Student: What is the target?

Tutor: PqqD from Actinomycetes, a peptide chaperone in pyrroloquinoline quinone biosynthesis. The site combines helical surfaces with neighbouring loops, offering both nonpolar and charged side chains.

Student: The target sequence is: MDESSRPELTPHVRVTFDRVREQHLLLAPEAVSVLNPTGAAVLELCDGRRSVAEIVEELRGRYEHVPPDEVAQFLARLVGKRYLEVRDA

The starting nanobody, numbered sequentially rather than by an antibody scheme, is: QVQLQESGGGLVQAGGSLRLSCAASGRTFSKYAMGWFRQAPGKEREFVAAITSFLGTTYDADSVKGRFAISRDNAKNTVYLQMNSLKPEDTAVYYCAAFESVNNLSDPNAAAYWGQGTQVTVSS

Co-folded model of the target and the binder:
């Protein structure tokens, strides 16, 4: 995924936190997936307004090391599953 | 710089289990994707498994899928390979590797740092 791309969660896909199980969840119309806390943090920034580069920079304010290629690969996989859409700048 | 040291190898009967460890020196372990490769005599070094640094995504070679599991503990600067249902074909020297990028984790030429290896021998 190009670092200038602006990913956004597709309609009816949400990230939430299950307080009972203490788990981050990716909720889609026909699926629920458990997210690692770092995966949840990435997806919470996928608002169609931030580029991948801006997402990585914001995460670097919160985490010691944020590898841009790992974030880009994660986002591209979710685009392939249709959980994310990409808006060009 | 990262120095890597494998341990946990040995002789085991077919169907048995071993857990390999790879201890890393340095405070920057958490920034590297980590992998395991293996090399049998007369063969090229082949990919076994990898785990990414930030998201913890795992990758397994088809030959070990469902039998081996990679994991990492950043607090201990250690990556593990749990090997179950071992076969004689798993006999090899197992090497720990560290990567600066998640591109080409199955390519040994992409590794930035290597351990010295630990021998695993699976007898029938």
């Amino acid at each position: 995924m190009d670092e200038s791309s602006r990913p956004e969660l597709t309609p009816h896909v949400r990230v939430t936190f299950d307080r009972v199980r203490e788990q981050h969840l990716l909720l889609a119309p026909e699926a629920v997936s458990v997210l690692n806390p770092t995966g949840a943090a990435v997806l919470e920034l996928c608002d169609g307004r931030r580029s991948v580069a801006e997402i990585v920079e914001e995460l670097r304010g919160r985490y010691e090391h944020v590898p841009p290629d790992e974030v880009a690969q994660f986002l591209a996989r979710l685009v392939g599953k249709r959980y994310l859409e990409v808006r060009d700048a | 710089q990262v120095q890597l040291q494998e341990s946990g190898g040995g002789l085991v009967q077919a169907g048995g289990s071993l857990r390999l460890s790879c201890a890393a020196s340095g405070r920057t372990f958490s920034k590297y994707a980590m992998g395991w490769f293996r090399q049998a005599p007369g063969k090229e070094r082949e990919f076994v498994a990898a785990i990414t640094s930030f998201l913890g995504t795992t990758y397994d070679a088809d030959s070990v899928k469902g039998r081996f599991a990679i994991s990492r503990d950043n607090a201990k600067n250690t990556v593990y390979l749990q090997m179950n249902s071992l076969k004689p074909e798993d006999t090899a020297v197992y090497y720990c590797a560290a990567f600066e990028s998640v591109n080409n984790l199955s390519d040994p030429n992409a590794a930035a740092y290597w351990g010295q290896g630990t021998q695993v021998t699976v007898s029938s």

How do they meet?

Tutor: All structures and outcomes here are computed predictions, not assay measurements. In the nanobody's CDR2, Thr52 and Ser53 hydrogen-bond to target Glu70, Phe54 and Leu55 cover the surface around target Thr38, and Tyr59 reaches target Gln73 and Arg77. CDR1 meets target His65, and CDR3 meets target Asp69. Each step makes replacements in the best nanobody so far, the parent, and is compared with it.

Student: What does Phe54Tyr + Tyr59Glu do?

Tutor: The predicted effect is strongly negative, and no reliable complex emerges. Phe54 lies among target Leu59, Val66, Pro67 and Val71, where a hydroxyl may be hard to bury. Tyr59's hydrogen bonds are also at stake, so either replacement could be responsible.

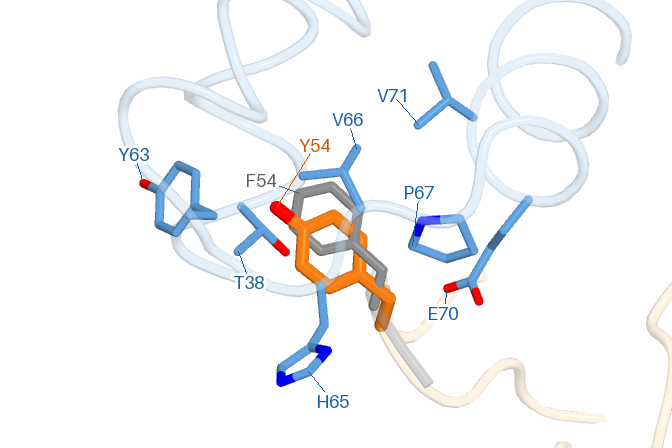
Phe54Tyr near target Thr38, Val66 and Pro67, with the old side chain gray, the new one orange and target residues blue. Dashes in these pictures mark polar contacts in a single prediction; the text follows the consensus of the predictions, so the two can differ.

Student: And Lys31Glu + Phe54Leu?

Tutor: Predicted affinity decreases. Glu31 touches target His65 as lysine does, but Leu54 gives up the ring's contacts with target Leu59, Tyr63 and Val71. Leucine probably fills that space less well.

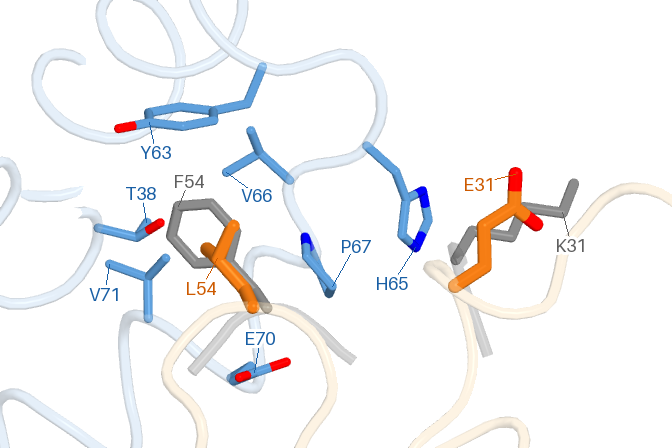
Phe54Leu and Lys31Glu with target Tyr63, His65 and Val66.

Student: What about Lys31Arg + Leu55Phe?

Tutor: Predicted affinity increases, making this the parent. Arg31 stays against target His65. Phe55 keeps leucine's contacts and adds target Gly39, Val42 and Val71, while Phe54 trades target Leu59 and Val71 for Glu70. Fuller nonpolar coverage is the likely gain, though Arg31 may contribute.

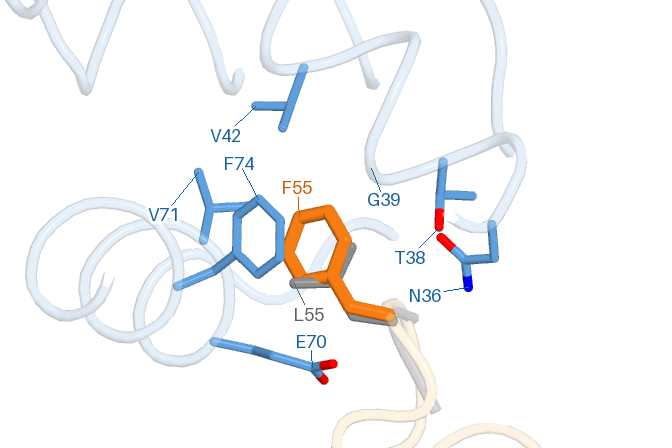
Leu55Phe beside target Gly39, Val42, Val71 and Phe74.

Student: How does Ser53Gly + Phe54Ser + Phe55Met fare?

Tutor: It has a large negative predicted effect. Gly53 loses serine's hydrogen bonds to target Glu70, and Met55 misses target Val42. Ser54 bonds to the backbone of target His65, but that apparently cannot make up for the lost ring.

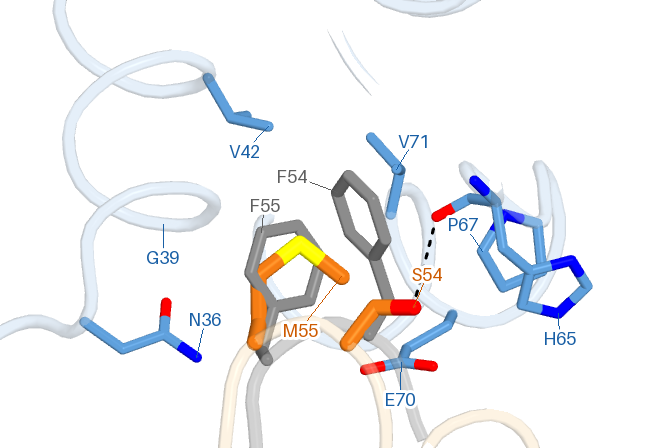
Phe55Met and Phe54Ser with target Val42, His65 and Glu70.

Student: Take Ser53Phe + Glu100Lys + Asn103Tyr.

Tutor: The predicted effect is positive, and all three carry forward. Phe53 sacrifices serine's side-chain bond to target Glu70, keeps the backbone bond, and rests against target His65 and Pro67. Positions 100 and 103 have no steady contact in the parent; now Lys100 grazes target Asp69 and Tyr103 meets target Gln73. Added surface and complementary charge could both help.

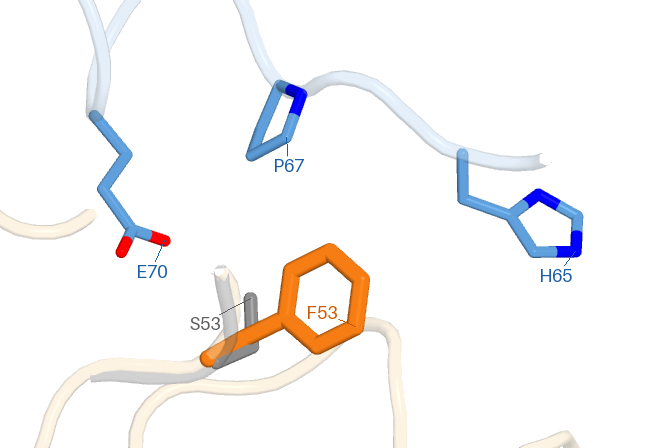
Ser53Phe next to target His65, Pro67 and Glu70.

Student: What happens with Phe53Glu + Tyr103Arg?

Tutor: Predicted affinity falls. Glu53 replaces the ring's contacts with a negative charge close to target Glu70, which probably repels it. Arg103 also lets go of target Gln73.

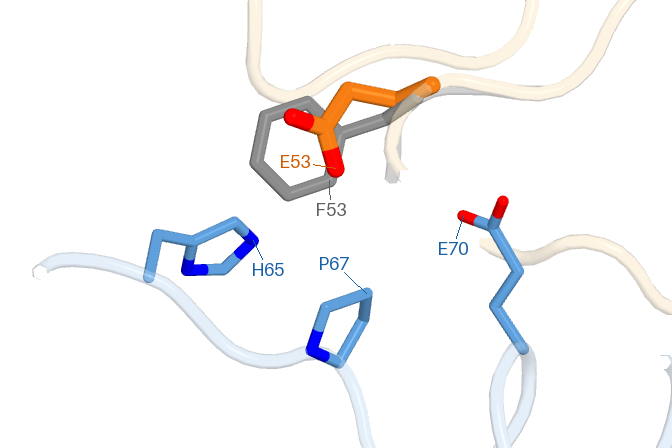
Phe53Glu with target His65, Pro67 and Glu70.

Student: And Gly56Tyr + Val102Ile?

Tutor: Predicted affinity is about unchanged, so the parent stays. Tyr56, like glycine, only skims the target. Ile102 keeps valine's contacts with target Asp69, Glu70 and Gln73, but not its backbone bond to Gln73. Elsewhere, new contacts with target Arg77 may offset losses at nanobody Phe53 and Phe55.

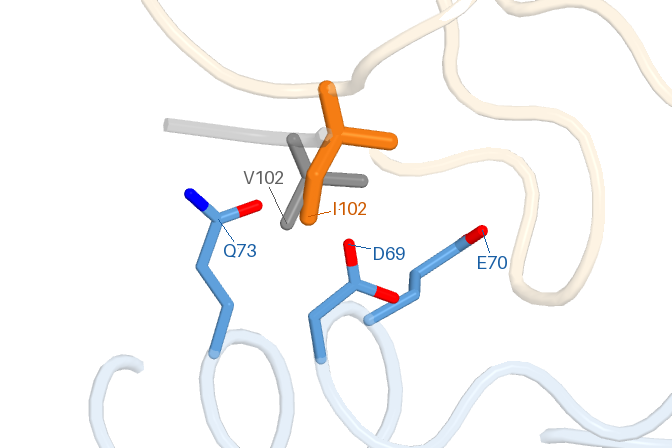
Val102Ile against target Asp69, Glu70 and Gln73.

Student: What does Thr52Gln + Phe53Met give?

Tutor: A steep decrease in predicted affinity, with no dependable binding arrangement. Thr52 both touches and hydrogen-bonds to target Glu70, a fit that longer glutamine may spoil. The Phe53 ring goes too, so the cause remains uncertain.

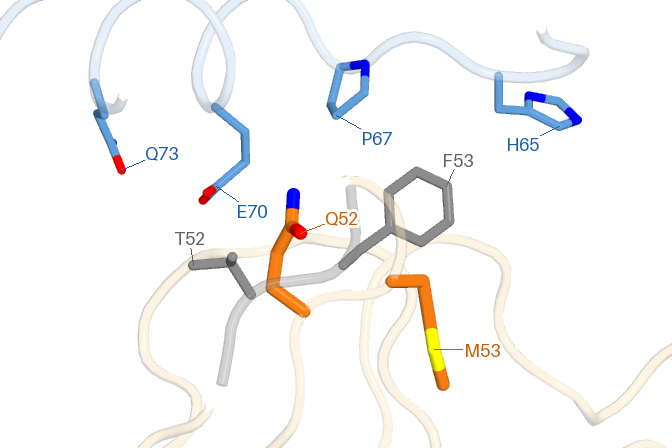
Thr52Gln and Phe53Met near target His65, Pro67 and Glu70.

Student: How about Phe53Leu + Phe54Ile + Phe55Gly?

Tutor: The predicted effect is strongly negative, and the nanobody cannot be placed with confidence. The parent's rings span the target from His65 to Phe74. Smaller side chains presumably leave too much of that surface uncovered.

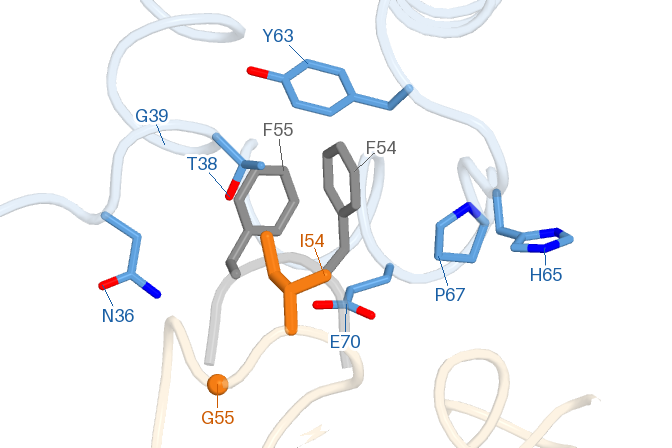
Phe54Ile and Phe55Gly overlaid on the parent's pose, near target Thr38, Tyr63 and Glu70.

Student: What comes of Ser101Thr + Tyr103Arg?

Tutor: The predicted effect is neutral, and the parent stands. Thr101 brushes target Asp69 much as serine does, while Arg103 drops tyrosine's contact with target Gln73. That contact seems dispensable, pointing to Glu53 as the main problem when Arg103 appears alongside it.

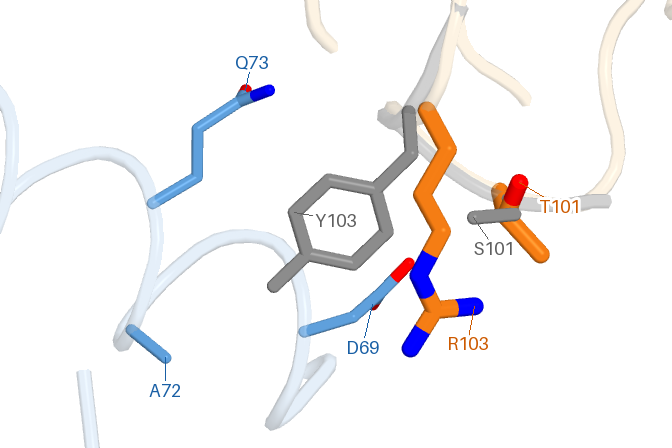
Tyr103Arg and Ser101Thr near target Asp69, Ala72 and Gln73.

Student: And Gly56Glu + Ser101Gly?

Tutor: Predicted affinity rises, and this becomes the parent. Before and after, position 56 only grazes target Asn36 and Glu70, and position 101 only grazes target Asp69. The contacts do not explain the gain.

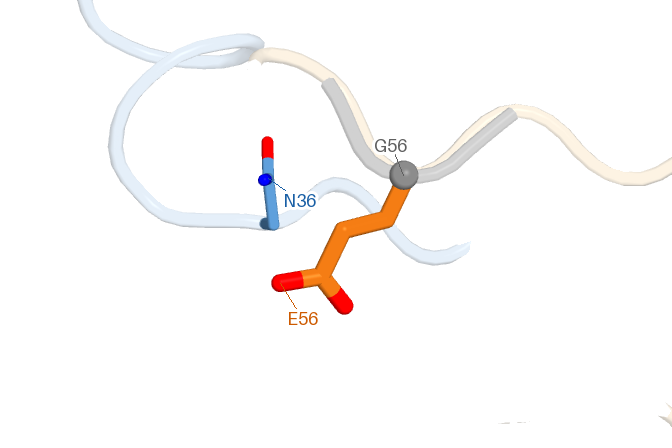
Gly56Glu beside target Asn36.

Student: What about Phe55Tyr + Val102Ala?

Tutor: Predicted affinity drops sharply, leaving no trustworthy complex. Phe55 sits against target Val42, Val71 and Phe74, poor partners for a hydroxyl. Alanine also offers less surface than valine to target Asp69, Glu70 and Gln73. Either could matter.

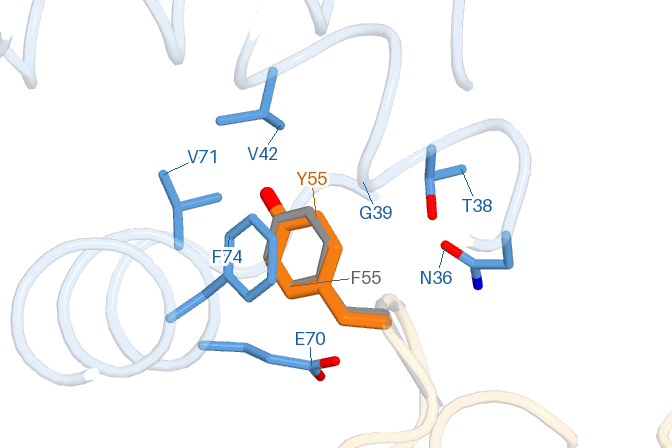
Phe55Tyr among target Val42, Val71 and Phe74.

Student: How does Phe55Trp + Tyr59Ala turn out?

Tutor: Its predicted effect is heavily negative, with the placement unresolved. Tryptophan may be too bulky for the space Phe55 occupies by target Gly39 and Val42, and alanine removes the Tyr59 ring that lies against target Arg77.

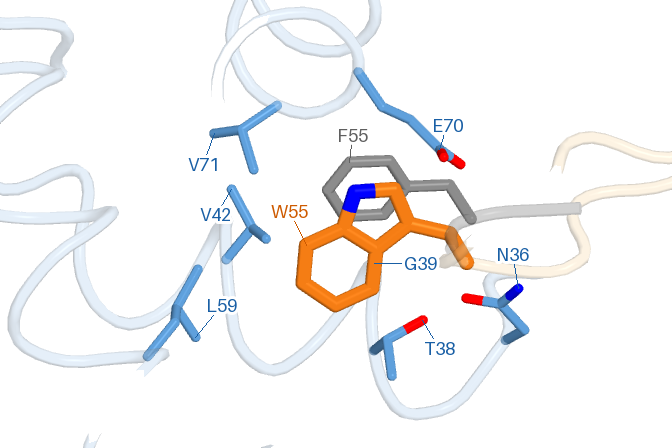
Phe55Trp among target Gly39, Val42 and Val71.

Student: Take Phe53Trp + Tyr103Gly.

Tutor: Predicted affinity holds roughly level, and neither replacement is kept. Trp53 preserves phenylalanine's contacts with target His65 and Pro67 and its backbone bond to Glu70, so this spot appears to accept a larger ring. Gly103 retains only a faint touch on target Gln73.

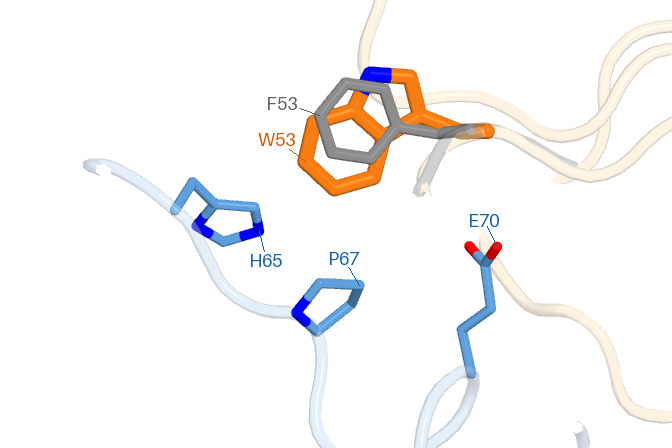
Phe53Trp against target His65, Pro67 and Glu70.

Student: What does Phe53Ser + Glu56Gly + Tyr103Arg do?

Tutor: It decreases predicted affinity. Ser53 regains its side-chain bond to target Glu70 but leaves His65 and Pro67, and Arg103 leaves target Gln73. Gly56 remains peripheral, while Phe54 loses a backbone bond to target Asn36. A ring at 53 may be worth more than serine's bond, though reverting 56 could also cost something.

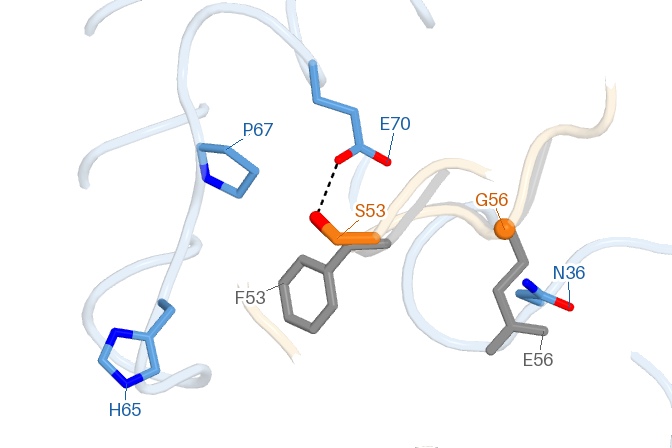
Phe53Ser and Glu56Gly with target Asn36, His65, Pro67 and Glu70.

Student: And Phe54Tyr + Phe55Leu + Val102Phe?

Tutor: The predicted effect is very negative, and no convincing complex forms. Leu55 is tolerated in the starting design, so suspicion falls more on a hydroxyl at 54, near target Val66 and Pro67, or a bulky ring where Val102 meets target Glu70 and Gln73.

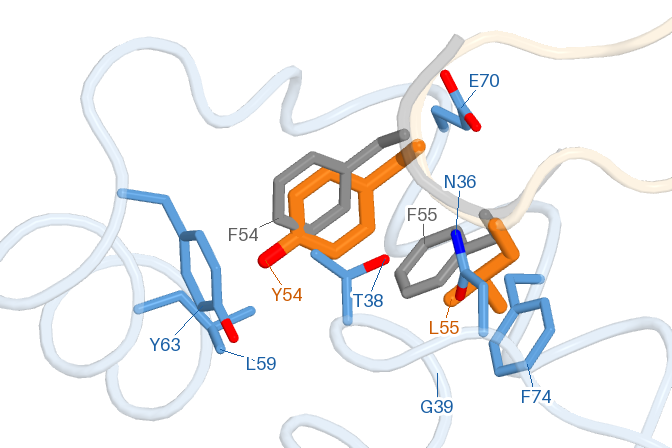
Phe54Tyr and Phe55Leu overlaid on the parent's pose, near target Thr38, Tyr63 and Phe74.

Student: What happens with Tyr59Arg + Val102Thr?

Tutor: Predicted affinity declines. Arg59 loses tyrosine's contact with target Arg77, perhaps through like-charge repulsion. Thr102 still touches target Glu70 and hydrogen-bonds to Gln73, but lies against less of the helix than valine, no longer covering Asp69.

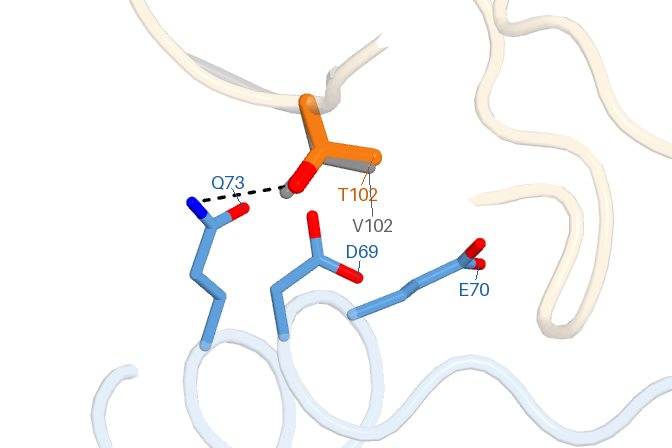
Val102Thr beside target Asp69, Glu70 and Gln73.

Student: How about Arg31Ser + Tyr103Ser?

Tutor: There is little change in predicted affinity, so the parent remains. Ser31 gives up arginine's hydrogen bond and close contact with target His65, and Ser103 hardly reaches target Gln73. Both positions seem secondary, although Phe54 regains target Leu59, which may compensate.

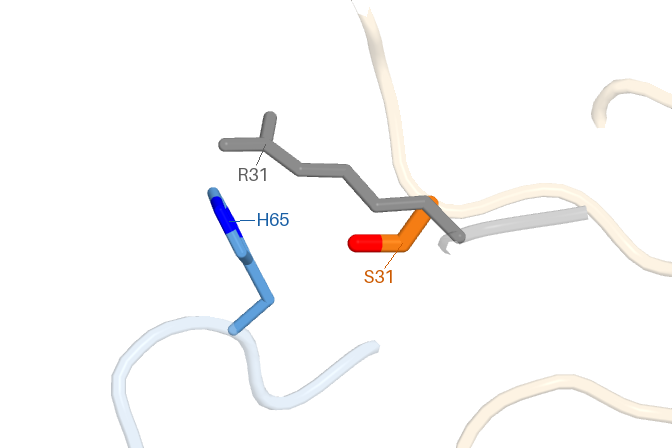
Arg31Ser near target His65.

Student: And Arg31Lys + Phe54His + Val102Trp?

Tutor: Predicted affinity decreases greatly, with no reliable docking. Lys31 is tolerated in the starting design. More likely, polar histidine suits the surface at target Val66 and Pro67 less than phenylalanine does, or tryptophan crowds the helix where Val102 fits.

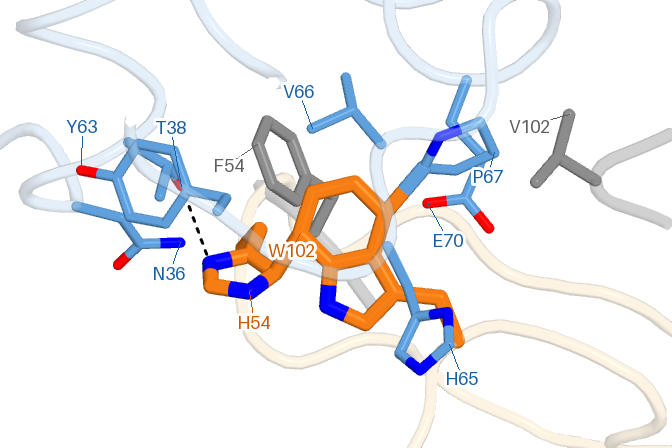
Phe54His and Val102Trp with target Thr38, Val66, Pro67 and Glu70.

Student: Which design is best overall?

Tutor: The one carrying Lys31Arg + Ser53Phe + Leu55Phe + Gly56Glu + Glu100Lys + Ser101Gly + Asn103Tyr. Its predicted affinity is far above the start's, and its interface is modelled with confidence.

Its sequence is: QVQLQESGGGLVQAGGSLRLSCAASGRTFSRYAMGWFRQAPGKEREFVAAITFFFETTYDADSVKGRFAISRDNAKNTVYLQMNSLKPEDTAVYYCAAFKGVYNLSDPNAAAYWGQGTQVTVSS

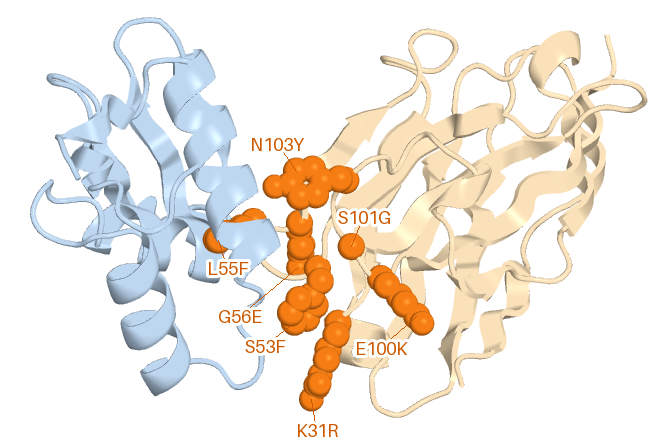
The whole final complex, target pale blue and nanobody pale orange, with side chains that differ from the start as orange spheres.

Student: So what does this target want from a binder?

Tutor: The predictions favor an aromatic CDR2 whose backbone hydrogen-bonds to target Asn36, Thr38 and Glu70, with nanobody Thr52 also holding Glu70. Phenylalanine is preferred at 54, against target Tyr63, Val66 and Pro67, and at 55, against target Val42, Val71 and Phe74. Position 53 takes phenylalanine or tryptophan over target His65 and Pro67. Tyr59 beside target Arg77 and a compact valine or isoleucine at 102 support that core. Nanobody positions 31 and 103 are more forgiving, and Glu56 with Gly101 is favored for reasons that are unclear.

The predictions argue against an acid at 53, smaller or more polar side chains at 54, tyrosine or tryptophan at 55, charge at 59 and large rings at 102. Since every step combines replacements, these single-position preferences remain inferences.